Client: What surface of the target does this minibinder cover?

The target, a putative membrane protein from Hymenobacteraceae: MIRKFTVYMASALLLLGSTSCGGDDSIEQAAAQSVEQFEAAGVQGMKNDALFIAEATSANMLQVQLGDLALERAVSPEVKEMAQDMSTGHRRVMEDLQDVAVQGEFVVPNELGSSHQKVYNEVSGETGIGFDLAYIKRIREEHNRLLKRYEDMAENAINMDVKQFASKQLPLLRQHLQKAEALEDRLGSI

The starting binder: QSRAERERKRRDFLQFQVDFLVGKFERTRDRGFLRRALRVLRRSPGEDAVTRAFVRERMRRVRALL

Consultant: It covers several helices and an adjoining loop. The binder's first helix lies across the target's Met61, Gln65, Met94, Gln98 and Asp99, and its second meets Val102 and the loop around Asn110. All structures and outcomes here come from computation, not experiment. Mutations are always in the binder, and the contact partners I name are the target's.

Client: Predict the consequence of Q17M, L21Q and T28I for target engagement.

Consultant: Probably far weaker engagement, with no reliable pose. Binder Gln17 grazes Gln98 and the loop, Leu21 grazes Val102, and Thr28 has no lasting partner. Losing polarity at 17 or hydrophobicity at 21 could matter, but such light contacts explain little.

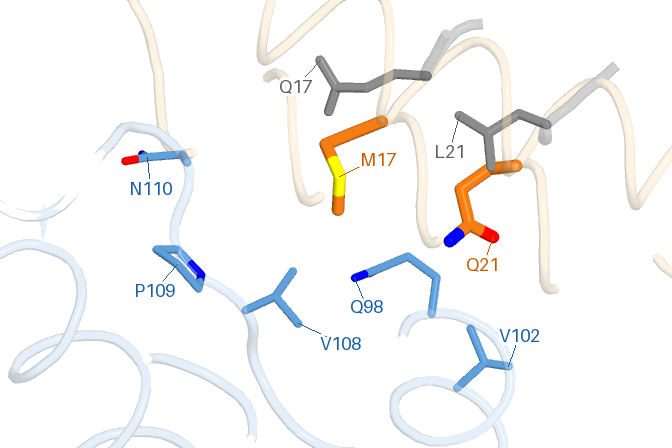
Q17M and L21Q near target Gln98, Val102 and Asn110, with old side chains gray, new ones orange and target residues blue. Throughout, dashed lines are the polar contacts of just the one model drawn; the discussion ignores those that don't recur across predictions.

Client: Do R42Q, E47P and V50E improve binding, or are they a liability?

Consultant: Neither; they're predicted to be neutral. These positions, in the second helix, the following loop and the third helix, make no lasting target contact before or after. The starting design remains the incumbent.

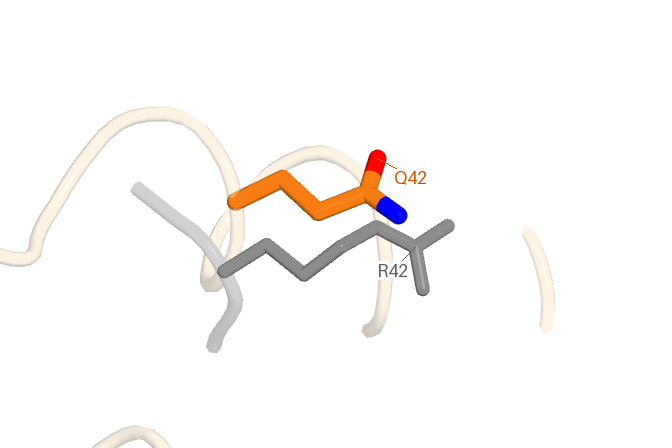
R42Q, with no target residue close enough to draw.

Client: If we introduce E5L, R10A and F13D, should we expect the binder to improve?

Consultant: No, expect a steep decline and no credible pose. The first helix gives up Glu5's hydrogen bond to Tyr120, Arg10's salt bridge to Glu111, and Phe13's packing against Thr57, Met61 and Asn110. Burying aspartate beside methionine is plausibly costly too.

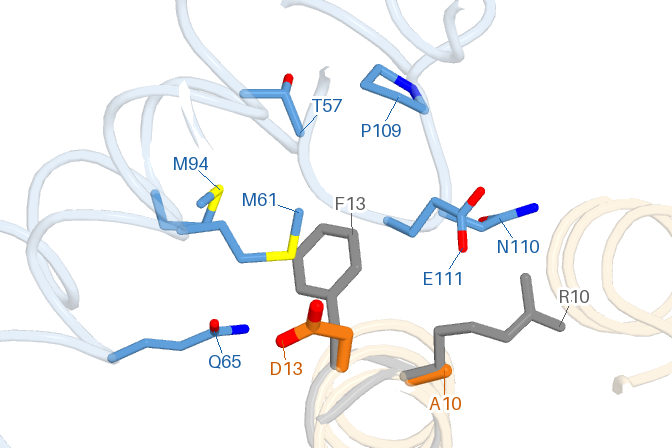
F13D and R10A, laid onto the earlier pose, near target Thr57, Met61 and Glu111.

Client: Predict what Q17K, F20Y and R36L do to engagement.

Consultant: Probably weaker engagement, in a shifted pose. Binder Lys17 hydrogen-bonds to Asn110, and Tyr20 to Asp99, trading phenylalanine's Glu95 contact for Val102. However, Leu36 loses arginine's hold on Val102 and the Phe106 backbone, and binder Lys24 loses its Asp99 salt bridge.

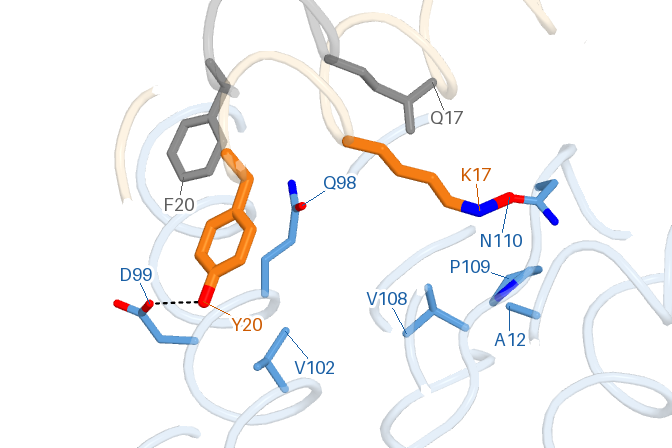
F20Y and Q17K near target Gln98, Asp99, Val102 and Asn110.

Client: Are Q1K, E5S and F33Y an improvement or a liability?

Consultant: A predicted liability. Binder Tyr33 rests against Val102 as phenylalanine does, but Lys1 loses a glancing contact with Gln117 and Asn121. Ser5, perhaps too short, loses the Tyr120 hydrogen bond.

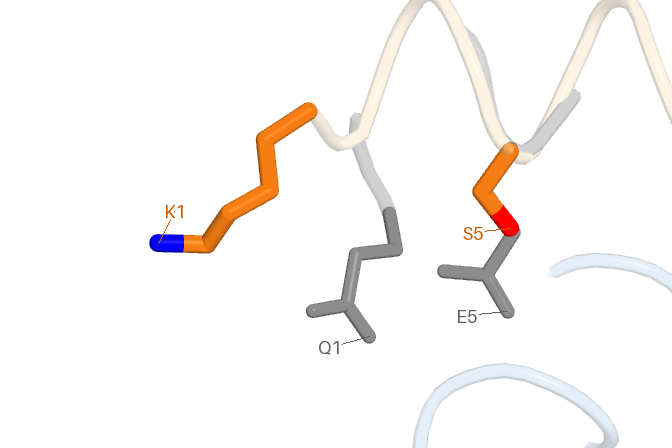
Q1K and E5S, with the old binder laid onto the new pose and no target residue close enough to draw.

Client: Should we expect improvement from Q17M with F20Y?

Consultant: No, expect a large decline, with no dependable pose. Both sit in the first helix beside target Gln98. Tyr20 keeps a pose in the mutant with Lys17, so I suspect methionine, which lacks glutamine's hydrogen-bonding amide.

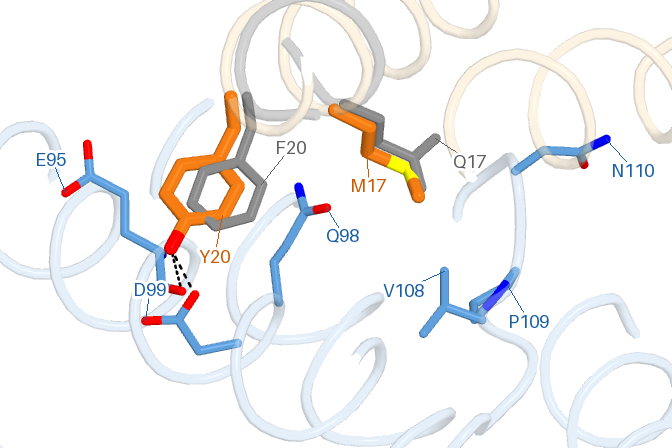
F20Y and Q17M near target Gln98, Asp99 and Asn110.

Client: Predict the consequence of just F20Y and R36L.

Consultant: Probably weaker engagement. The pose moves, binder Tyr20 hydrogen-bonds to Asp99, and Leu36 lets go of Val102 and Phe106. This resembles the mutant that also carries Q17K, so that decline doesn't require lysine.

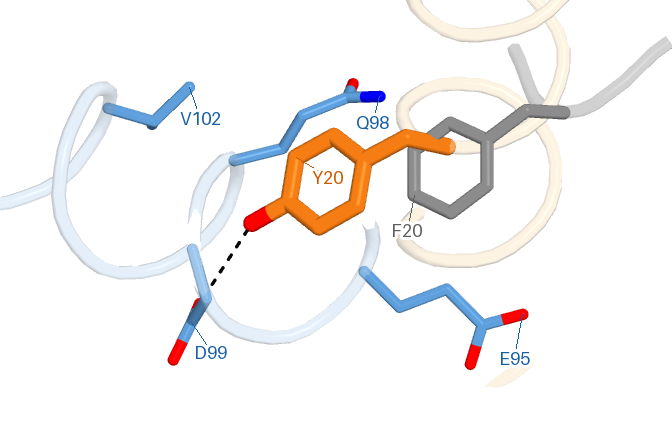
F20Y near target Glu95, Gln98, Asp99 and Val102.

Client: Do F13K, Q17M and F20Y help or hurt?

Consultant: They're predicted to hurt badly, leaving no trustworthy pose. Lysine puts a charge where binder Phe13 covers Thr57 and Met61, but the other two mutations already lose the pose without it.

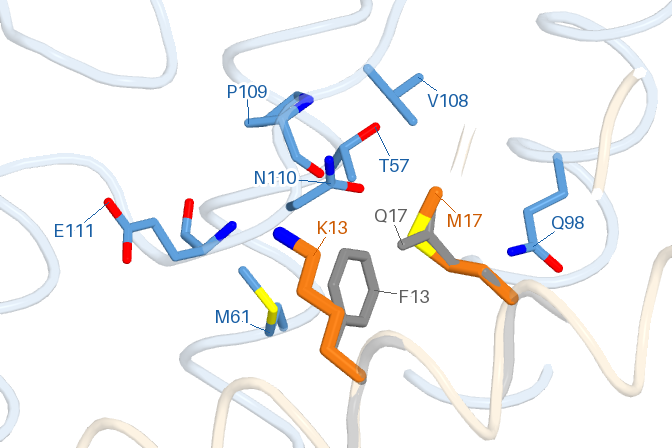
F13K and Q17M, laid onto the earlier pose, near target Thr57, Met61 and Gln98.

Client: If we introduce K9H, F13Q and R36I, should we expect improvement?

Consultant: Yes, improvement is expected, and this mutant becomes the incumbent. Binder His9 keeps lysine's packing against Gln65 and Tyr120 and adds a Gln65 hydrogen bond. Gln13 retains Met61 and Asn110 but not Thr57, while Ile36 loses arginine's contacts. As the pose shifts, binder Phe16 gains Glu95 and Leu21 settles against Val102. Neutral polar groups may suit the Gln65 region, though no mutation earns sole credit.

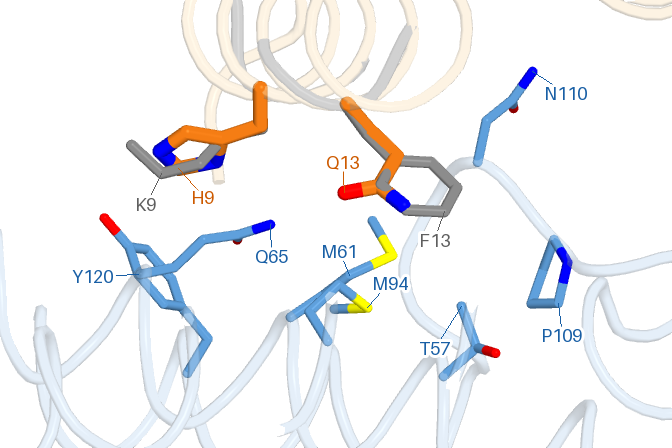
F13Q and K9H near target Met61, Gln65 and Tyr120, with the old binder laid onto the new pose.

Client: Predict how F16H, Q17M and R43Q affect that incumbent.

Consultant: Probably much weaker engagement; no convincing pose emerges. Binder Phe16 lies against Met94, Glu95 and Gln98, and Arg43 against Val107. Polar histidine may suit Met94 poorly, but Met17 clouds the blame.

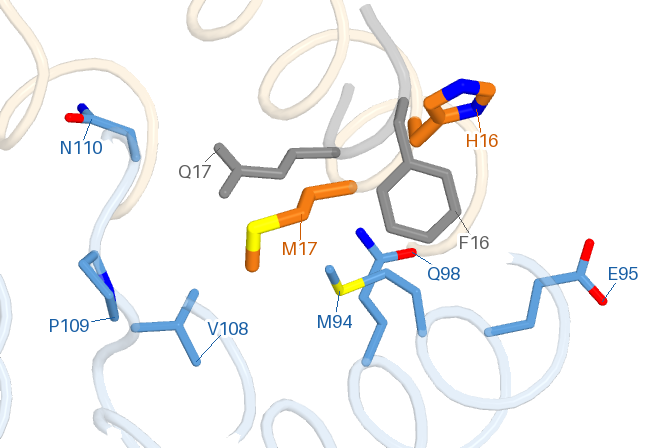
Q17M and F16H near target Met94, Glu95 and Gln98.

Client: Do Q17M and I36V improve binding, or are they a liability?

Consultant: A severe liability, as modelled. The pose shifts, and binder Met17 packs against Gln98 without glutamine's light touch on the loop. Neither Ile36 nor Val36 holds the target, which points toward Met17 without proving it.

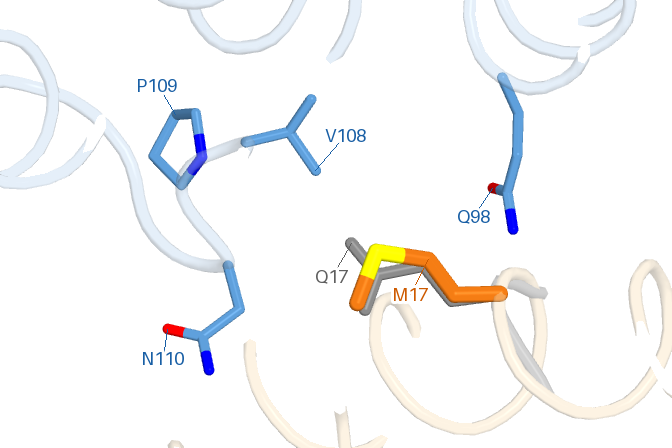
Q17M near target Gln98, Val108, Pro109 and Asn110.

Client: Should we expect a better binder with L14E, R39D and R42L?

Consultant: No, expect a much worse one. Binder position 14 skims Asn110 either way, and 42 stays unengaged. Position 39 moves from the target's Tyr8 to the target's Leu14, and binder Leu21 loses Val102. The added negative charge may clash with this acidic surface, but the contacts don't settle it.

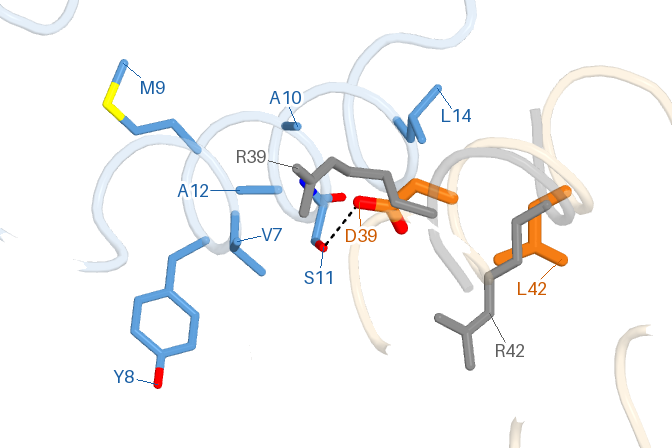
R39D and R42L near target Tyr8 and Leu14.

Client: Predict the consequence of I36R and F54H.

Consultant: Probably stronger engagement, making this the incumbent. Unlike isoleucine, binder Arg36 reaches Val102 and Glu105 and hydrogen-bonds to the Val102 backbone. That may outweigh losing His9's packing on Tyr120 and Arg10's salt bridge to Glu111. Position 54, in the third helix, stays off the target, though an indirect effect is possible.

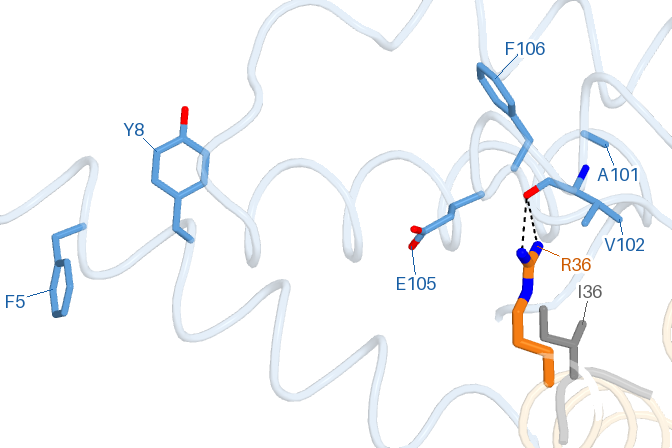
I36R near target Ala101, Val102, Glu105 and Phe106.

Client: Are F20Y and R43E a gain or a liability?

Consultant: A predicted liability. Binder Tyr20 keeps phenylalanine's contacts and hydrogen-bonds to Asp99, while Glu43 loses only slight contact with Gln33 and Gln37. Binder Arg10 and Arg36 even gain interactions, so the contacts don't explain the decline.

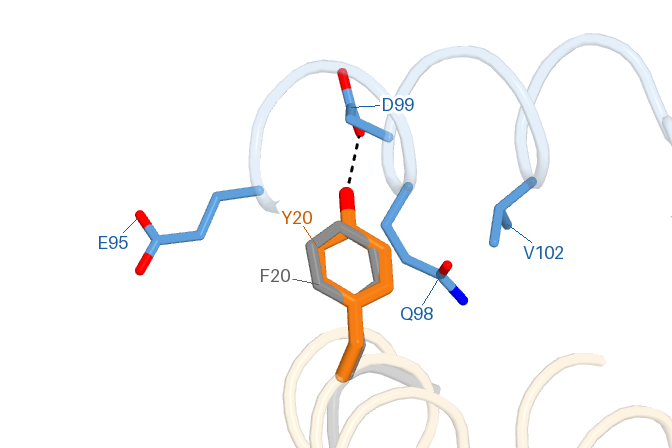
F20Y beside target Gln98, Asp99 and Val102.

Client: If we introduce H9R, F20Y and M59Q, should we expect improvement?

Consultant: No, expect a sharp decline. Binder Arg9 swaps the Gln65 hydrogen bond for one to Tyr120, Glu5 loses Tyr120, and Gln1 loses Gln65. The bulky arginine may unsettle this end of the helix. Tyr20 again bonds to Asp99, and position 59 stays off the target.

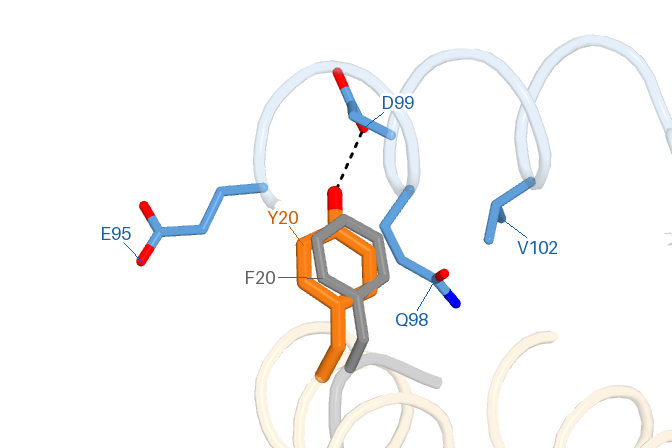
F20Y with target Glu95, Gln98, Asp99 and Val102.

Client: Predict what H9Q, F20L and R36F do to engagement.

Consultant: Probably stronger engagement, and this mutant takes over as incumbent. In a shifted pose, binder Gln9 hydrogen-bonds to both Gln65 and Gln117 and packs against Tyr120. Leu20 keeps Gln98 but leaves Asp99 and Val102 for Met94 and Glu95. Phe36 trades arginine's backbone bond for hydrophobic contact with Ala101, Val102 and Val108. Binder Arg10 also regains its Glu111 salt bridge. The three may work together; none is isolated.

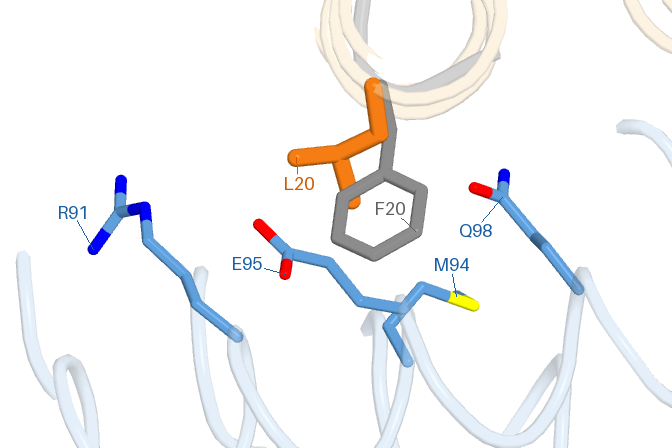
F20L near target Met94, Glu95 and Gln98, with the old binder laid onto the new pose.

Client: Do Q13Y and R43Q improve binding, or are they a liability?

Consultant: Neither; the prediction is neutral, so the incumbent stays. Binder Tyr13 keeps Met61, gives up Gln65 and spreads along the loop, bonding to the Pro109 backbone as Gln17 loses that bond. Gln43 keeps arginine's bonds to Gln33 and Asn110 but loses Val107 and Val108. Gains and losses seem to cancel.

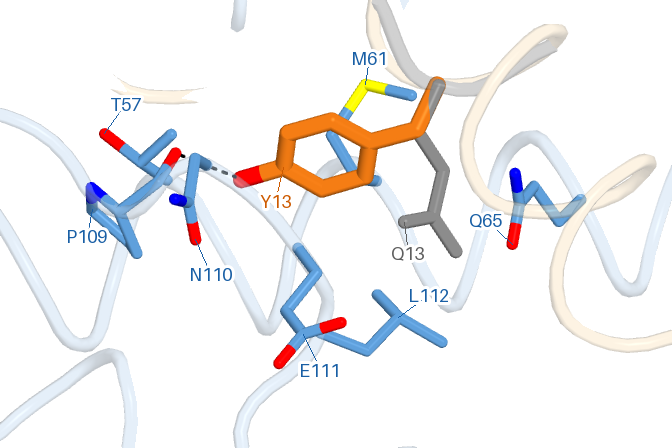
Q13Y near target Met61, Gln65, Pro109 and Leu112.

Client: Which design is best overall, and what does this target want?

Consultant: The last incumbent, carrying K9Q, F13Q, F20L, R36F and F54H, has a confidently modelled interface and is predicted to bind far better than the start.

Its sequence: QSRAERERQRRDQLQFQVDLLVGKFERTRDRGFLRFALRVLRRSPGEDAVTRAHVRERMRRVRALL

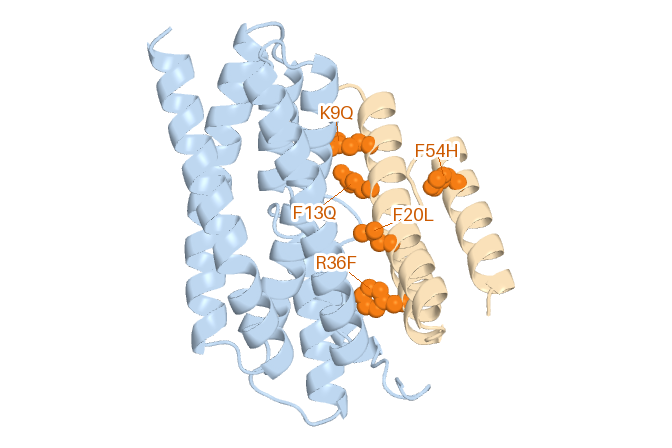
The final complex, with the target pale blue, the binder pale orange and side chains that differ from the start as orange spheres.

Consultant: The predictions favor neutral hydrogen-bonding side chains along the binder's first helix: Gln9 toward Gln65 and Gln117, Gln13 or Tyr13 beside Met61, and Gln17 toward the Pro109 backbone. They favor hydrophobic Phe16 and Leu20 against Met94, and Phe33 and Phe36 against Val102, where arginine at 36 also reaches but leucine, isoleucine and valine don't. Binder Arg10 and Lys24 pair with the target's Glu111 and Asp99, and Arg43 holds the loop.

They disfavor methionine at 17 most consistently, along with tyrosine at 20, despite its extra hydrogen bond, and charge at 13. Each appears only alongside other mutations, so those warnings remain inferences.